# Side-chain swaps in a minibinder against a PqqD family protein

The site on this PqqD family protein from unclassified Elusimicrobiota posed a problem of mixed chemistry. Its strands and loops put greasy side chains next to charged and hydroxyl-bearing ones, so a helical binder had to cover nonpolar surface without burying polar groups unpartnered. Nothing was measured in the lab, and every structure and every effect described here came from computation.

Target sequence: MAKNTDDIFNASWKPSPDIASRKVANEIVLLNVKTSDYYSMNPTAVFVWELICKNTPLSEIIKTLAAEFGADAAKVRKDVVELVKTLESQKIISRSV

Starting 78-residue binder: MKEFIKLALDKITKRLKRLREKEEITEEDEEEIKKLIELFFFVIDKGREKVSELIEKLKPYFSEEEFEEFKKLALEEQ

This is the structural model for those sequences.
């Protein structure tokens, strides 16, 4: 279980096998087929989600976001870690082995 | 996401959750679950293009009053 920023950052993440998804315009709608909860993601969350689906390490995701938006890397790291915590708590992503 | 689409998805997922909360899931329940998941993605994939078909498919999941509101919203937002 993830407990802090370094733990989250160093872990490997993959999409949960329980998530079915559809991209609609700039958003993604996700259905958890076991809980029957659904989620819609804004464009920033979609960007992170798609890179996680491609097995991109969080360090690379953070670098890409920081470059794309001209933002401070430390701030982007914090925001990405909080997003990953949220996605894990909603069972959208899980740790890779 | 358009409001009538969200309303349709909320009704579908509410029914799914009720089925999954049952202590014993029958074979009929399993088939209904599969059909509801298919309907969920029909709403996502085709609901904006096929508003009339969406309205007809969703009718069983609404009370009469709720259905009139859903129809009004869907026709206004198409």
């Amino acid at each position: 279980m993830a407990k802090n920023t370094d733990d989250i950052f160093n872990a490997s993440w993959k999409p949960s096998p329980d998530i079915a998804s559809r991209k609609v315009a700039n958003e993604i709608v996700l259905l958890n087929v076991k809980t029957s909860d659904y989620y819609s993601m804004n464009p920033t969350a979609v960007f992170v989600w798609e890179l996680i689906c491609k097995n991109t390490p969080l360090s690379e995701i953070i670098k890409t976001l920081a470059a794309e938006f001209g933002a401070d890397a430390a701030k982007v790291r914090k925001d990405v870690v909080e997003l990953v915590k949220t996605l894990e708590s909603q069972k959208i992503i899980s740790r890779s082995v | 996401m358009k409001e009538f689409i969200k309303l349709a998805l909320d009704k579908i997922t509410k029914r799914l959750k009720r089925l999954r909360e049952k202590e014993e899931i029958t074979e009929e329940d399993e088939e209904e679950i599969k059909k509801l998941i298919e309907l969920f993605f029909f709403v996502i994939d085709k609901g904006r293009e096929k508003v009339s078909e969406l309205i007809e498919k969703l009718k069983p999941y609404f009370s009469e009053e709720e259905f009139e509101e859903f129809k009004k919203l869907a026709l206004e937002e198409q």

The binder's first helix lay against the target's Val33, Lys34, Ser36, Asp37 and Tyr38. Its second helix met the target's Ala20, Arg22, Val29 and Leu31, and also reached Tyr38. Each mutant was made from and compared with the baseline, meaning the best design up to that point, which at first was the starting binder.

## Threonine 13 to lysine and phenylalanine 41 to valine

This mutant underperformed the baseline badly in silico and had no reliable pose. On the first helix, Thr13 had rested on the target's Tyr38, while Phe41 on the second had covered the target's Ala20, Arg22 and Leu31. A long, charged lysine or an undersized valine could each have upset that packing.

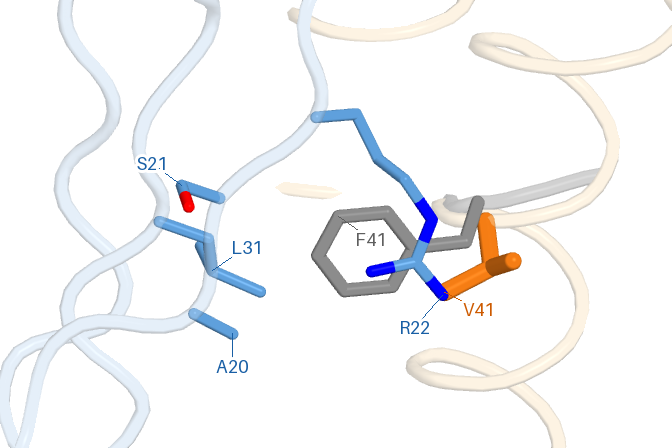
Phenylalanine 41 to valine is overlaid on the earlier pose near the target's Ala20, Ser21, Arg22 and Leu31, with the old side chain gray, the new one orange and target residues blue. Dashes in these pictures mark polar contacts in a single prediction; the discussion ignores those that don't recur across predictions.

## Aspartate 45 to asparagine

The neutral amide underperformed in silico. Asp45, on the second helix, had formed a salt bridge with the target's Arg22, whereas Asn45 only grazed the target's Val24. The binder's Glu38 took over the bridge, but its Asp10 and Leu16 lost contact with the target's Tyr38 and Ser36, respectively. The cost may have come from this wider rearrangement.

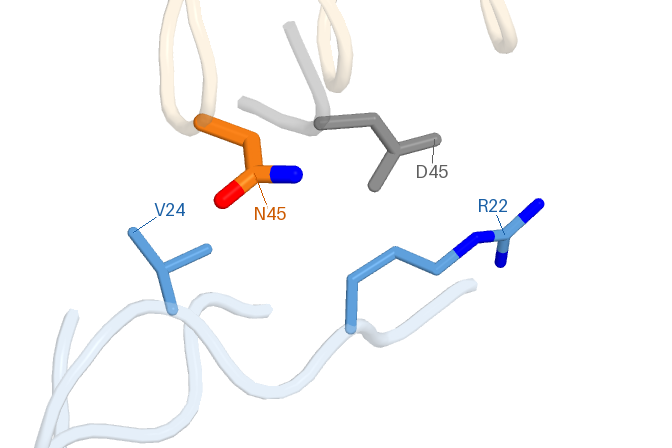
Aspartate 45 to asparagine is shown with the target's Arg22 and Val24.

## Aspartate 10 to valine

With valine here, the binder underperformed in silico and could not be placed with confidence. Asp10, on the first helix, had both packed against and hydrogen-bonded to the target's Tyr38. Valine's nonpolar side chain may have been a poor neighbor for the tyrosine hydroxyl.

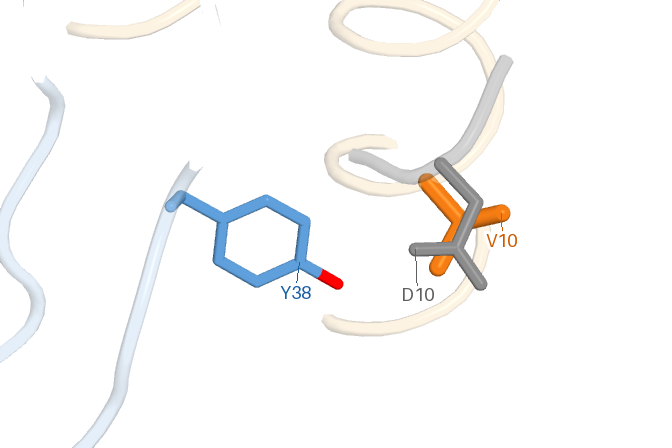
Aspartate 10 to valine is shown beside the target's Tyr38.

## Leucine 9 to phenylalanine and leucine 16 to phenylalanine

Together, these first-helix swaps underperformed in silico. Leu9 had leaned on the target's Tyr38 and Leu16 on its Ser36, but the mutant's pose was uncertain. Either rigid ring may have been too bulky for the space a leucine had filled.

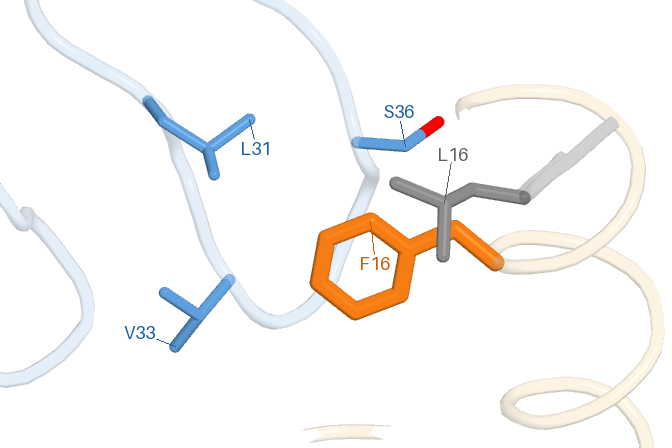
Leucine 16 to phenylalanine is shown near the target's Leu31, Val33 and Ser36.

## Leucine 9 to asparagine and arginine 20 to isoleucine

The pair underperformed by a wide margin in silico, leaving no dependable pose. The binder's Arg20 had hydrogen-bonded to the target's Val33 backbone and Ser36 while lying against Lys34, and isoleucine's side chain could make no such bonds. Asparagine also replaced a greasy contact on the target's Tyr38 with a polar group, so both swaps were plausible causes.

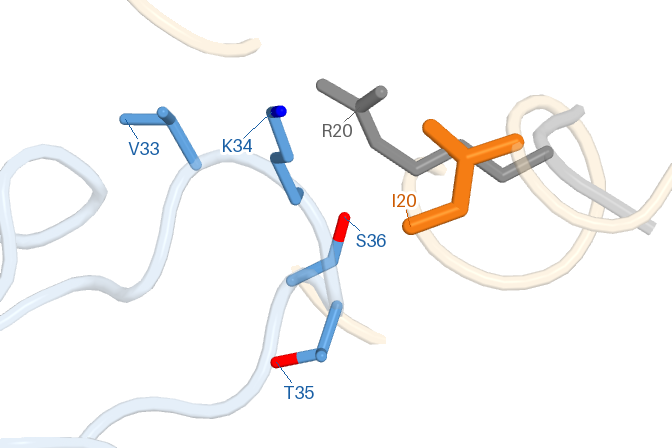
Arginine 20 to isoleucine is overlaid on the earlier pose with the target's Val33, Lys34, Thr35 and Ser36.

## Leucine 9 to isoleucine

Even this conservative swap underperformed in silico, and the binder's placement became unclear. Isoleucine matches leucine in size but branches next to the backbone. The contact with the target's Tyr38 therefore seemed to depend on shape as well as greasiness.

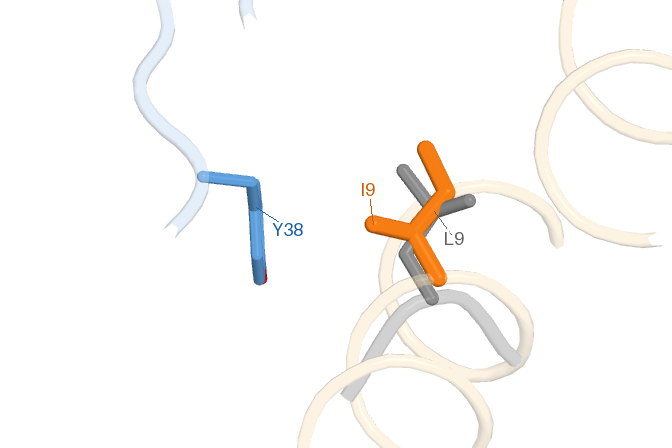
Leucine 9 to isoleucine is shown beside the target's Tyr38.

## Phenylalanine 41 to isoleucine

Isoleucine underperformed phenylalanine in silico and gave no trustworthy pose. The ring had spanned the target's Ala20, Arg22 and Leu31, a broad patch that a smaller, branched side chain probably could not cover.

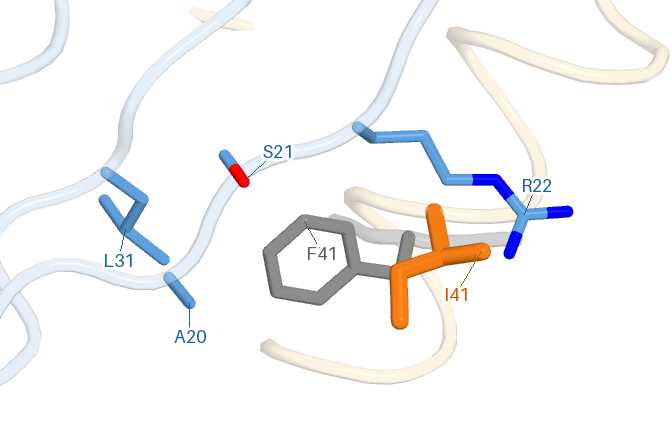
Phenylalanine 41 to isoleucine is shown with the target's Ala20, Ser21, Arg22 and Leu31.

## Arginine 48 to tyrosine

The mutant ran about level with the baseline in silico and was not kept. Arg48, on the second helix, had only brushed the target's Val24, and tyrosine found no stable contact. This position apparently lay too near the edge of the interface to matter much.

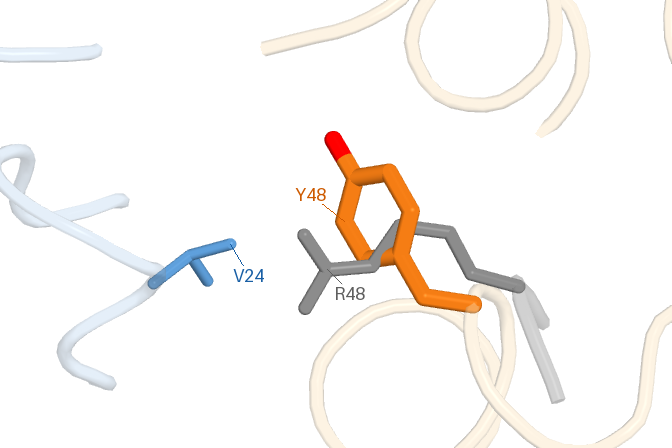
Arginine 48 to tyrosine is shown near the target's Val24.

## Aspartate 10 to arginine and aspartate 45 to glycine

In silico, the double mutant roughly matched the baseline, which stayed in place. Neither new residue held a steady contact, so the bonds to the target's Tyr38 and Arg22 were gone, and the binder's Leu16 and Lys17 lost packing too. In exchange, its Thr13 made a backbone hydrogen bond with the target's Ser36, Ile37 reached the target's Val33, and Phe41 reached the target's Ser21. These gains may have offset the losses, which suggested that neither aspartate was indispensable.

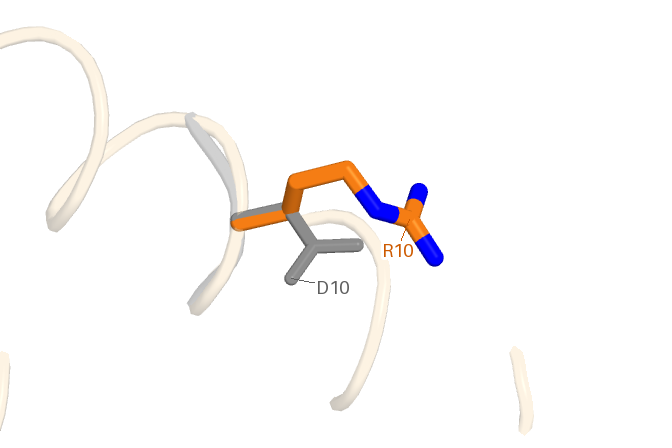
Aspartate 10 to arginine is shown with the old binder overlaid on the new pose and no target residue close enough to draw.

## Aspartate 10 to leucine

Leucine underperformed in silico, with no well-defined pose. Like valine, it offered only hydrocarbon where aspartate had hydrogen-bonded to the target's Tyr38. Since arginine had been tolerated in a double mutant, the trouble may have been nonpolar character more than the missing bond.

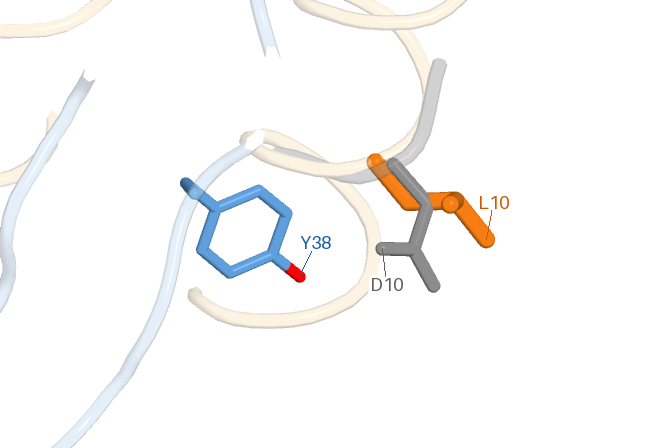
Aspartate 10 to leucine is shown beside the target's Tyr38.

## Leucine 9 to phenylalanine and phenylalanine 41 to glutamate

This combination underperformed in silico, and its docking was unresolved. Glutamate might have paired with the target's Arg22, but it put a charge where a ring had covered the target's Ala20 and Leu31. Phe9 also altered the shape facing the target's Tyr38, so the effects could not be separated.

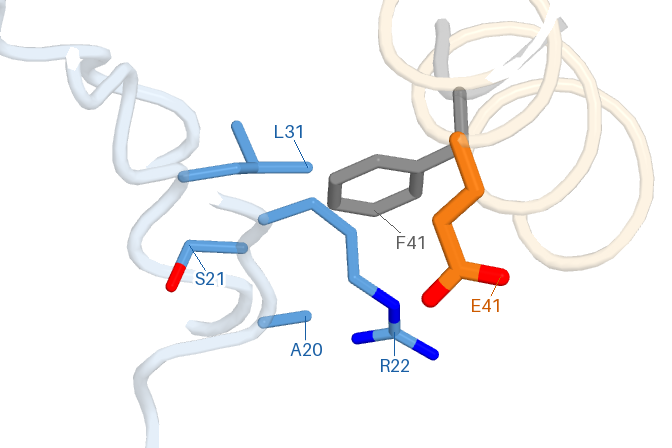
Phenylalanine 41 to glutamate is shown with the target's Ala20, Ser21, Arg22 and Leu31.

## Aspartate 10 to glycine and phenylalanine 40 to methionine

The mutant severely underperformed in silico and lacked a credible pose. Phe40, on the second helix, had bridged the target's Val29, Leu31 and Tyr38, and flexible methionine may have been a poor substitute for its flat ring. Glycine removed another Tyr38 contact and could have loosened the first helix.

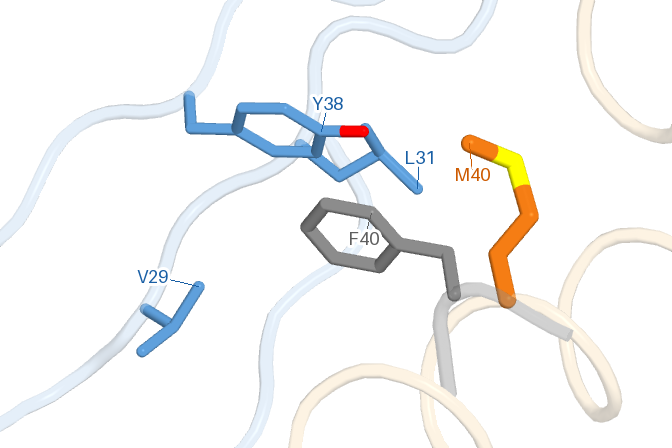
Phenylalanine 40 to methionine is shown with the target's Val29, Leu31 and Tyr38.

## Aspartate 45 to tryptophan

Tryptophan at this position underperformed in silico. It removed the salt bridge to the target's Arg22, and no firm pose emerged. With asparagine also unfavorable but glycine tolerated in a double mutant, neither charge nor bulk alone explained the pattern.

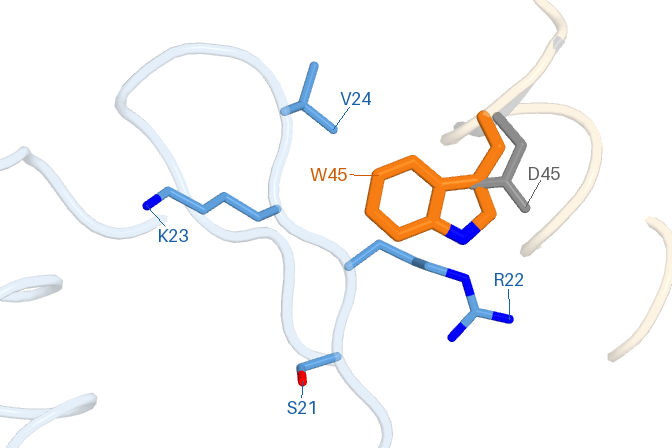
Aspartate 45 to tryptophan is overlaid on the earlier pose near the target's Ser21, Arg22, Lys23 and Val24.

## Phenylalanine 41 to tryptophan

The larger ring outperformed the baseline in silico, and this mutant became the new baseline. Trp41 kept the contacts with the target's Ala20, Arg22 and Leu31 and added Ser21, although the binder's Ile44 stopped touching Arg22. Given the poorer result with isoleucine, the patch appeared to reward a broad aromatic face.

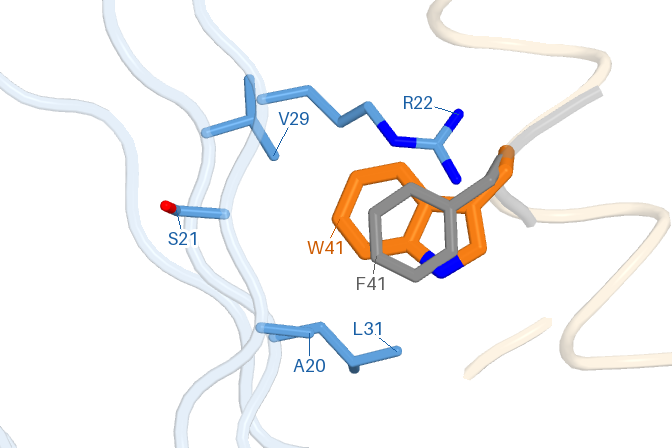
Phenylalanine 41 to tryptophan is shown with the target's Ala20, Ser21, Arg22, Val29 and Leu31.

## Arginine 20 to glutamate and isoleucine 44 to glutamate

The two glutamates heavily underperformed the Trp41 baseline in silico, and the pose became indeterminate. Glu20 could not donate the hydrogen bonds that arginine had made to the target's Val33 backbone and Ser36. On the second helix, Glu44 put a charge where isoleucine had touched the target's nonpolar Val29. Either mismatch could have been responsible.

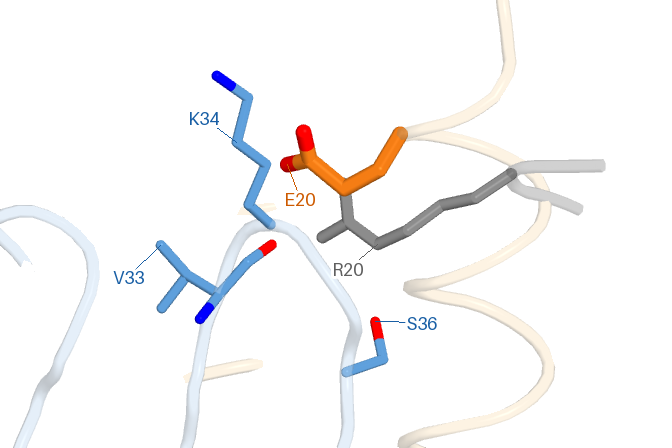
Arginine 20 to glutamate is shown with the target's Val33, Lys34 and Ser36.

## Leucine 16 to methionine and isoleucine 44 to tryptophan

This mutant far outperformed the baseline in silico and replaced it, carrying Trp41 along. Met16 touched the target's Ser36 as leucine had. Ile44 had reached only the target's Val29, but Trp44 lay across Arg22, Val24, Glu27, Ile28 and Val29 and hydrogen-bonded to the Arg22 backbone. The binder's Arg20 and Ile37 also regained packing on the target's Lys34 and Leu31, respectively. The larger change in contacts was at position 44, but neither swap was made alone.

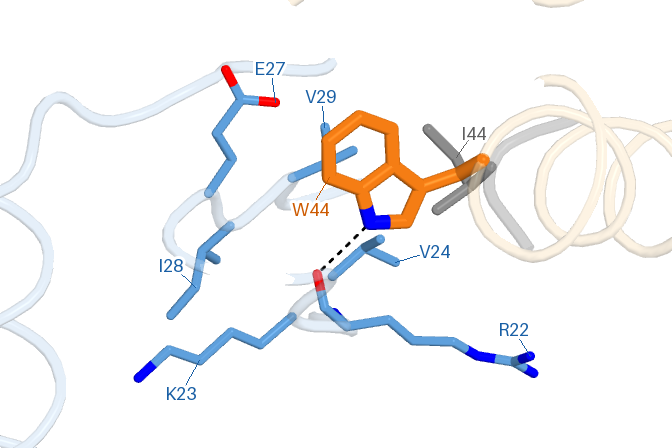
Isoleucine 44 to tryptophan is shown with the target's Arg22, Lys23, Val24, Glu27, Ile28 and Val29.

## Tryptophan 44 to tyrosine

Tyrosine underperformed the new baseline in silico. It still packed against the target's Arg22, Val24 and Val29, but it lost Ile28 and hydrogen-bonded to the backbone of Glu27 instead of Arg22. With Met16 unchanged, this suggested that tryptophan's wider ring and the placement of its NH donor mattered.

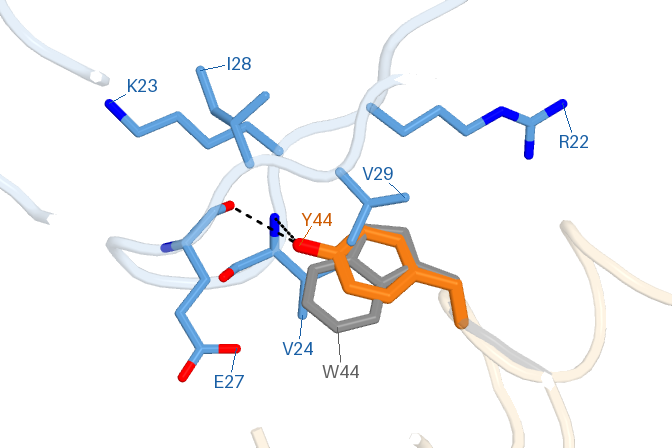
Tryptophan 44 to tyrosine is shown with the target's Arg22, Lys23, Val24, Glu27, Ile28 and Val29.

## Leucine 9 to threonine

In silico, threonine underperformed by a large margin. It still touched the target's Tyr38, yet on the other helix Trp44 lost its hydrogen bond to the target's Arg22 backbone and its packing on Arg22 and Glu27. Threonine branches near the backbone, as isoleucine does, so a poor fit here may have shifted the whole binder.

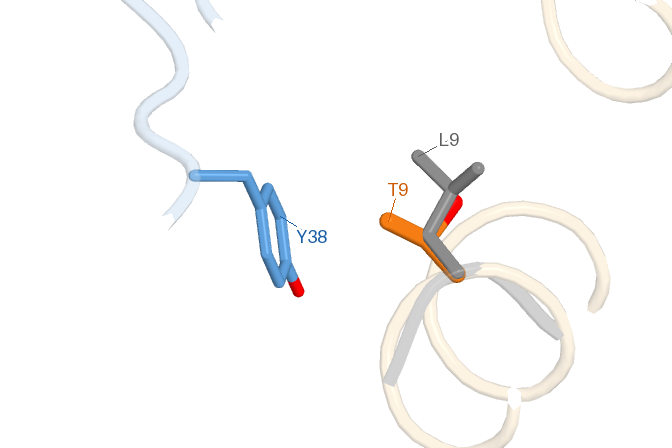
Leucine 9 to threonine is shown beside the target's Tyr38.

## Aspartate 10 to valine and tryptophan 44 to phenylalanine

These swaps underperformed in silico and were not kept. Val10 packed against the target's Tyr38 without a hydrogen bond. Phe44 covered much of tryptophan's patch and added the target's Lys23, but lost Ile28 and the bond to the Arg22 backbone. A new contact between the binder's Met1 and the target's Val29 evidently did not compensate, and either swap could have contributed to the drop.

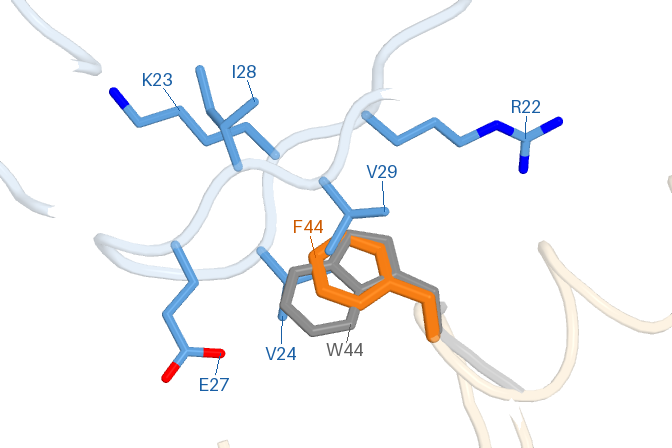
Tryptophan 44 to phenylalanine is shown with the target's Arg22, Lys23, Val24, Glu27, Ile28 and Val29.

## The resulting design

The best design carried three swaps: leucine 16 to methionine, phenylalanine 41 to tryptophan and isoleucine 44 to tryptophan. It far outperformed the starting binder in silico, and its interface was predicted with confidence.

Final sequence: MKEFIKLALDKITKRMKRLREKEEITEEDEEEIKKLIELFWFVWDKGREKVSELIEKLKPYFSEEEFEEFKKLALEEQ

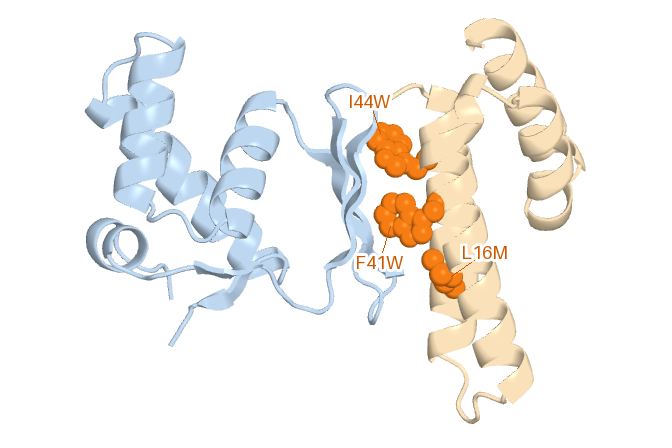
The whole final complex is shown with the target pale blue, the binder pale orange and the side chains that differ from the start as orange spheres.

## What this target wants from a binder

The predictions favored broad aromatic side chains over the target's strands. Tryptophan did best at binder position 41, covering the target's Ala20, Ser21, Arg22, Val29 and Leu31. It also did best at position 44, where it combined packing with a hydrogen bond to the target's Arg22 backbone. Phe40 linked this surface to the target's Tyr38, against which leucine was the preferred shape at position 9.

Around these, the favored design kept polar partners: Asp10 for the target's Tyr38, Lys17 for its Asp37, Arg20 for its Val33 and Lys34 backbone and Ser36, and Asp45 for its Arg22. The two aspartates could be replaced together at little predicted cost, and position 48 seemed indifferent. Thr13, Met16, Arg20 and Phe40 were only ever varied alongside other swaps, so their individual roles remained less certain.

The predictions argued against smaller side chains at 41 and 44, branching next to the backbone at 9, nonpolar residues at 10, and asparagine or tryptophan at 45. Mutants that put a charge on the nonpolar strand surface also fared poorly, though each carried a second swap.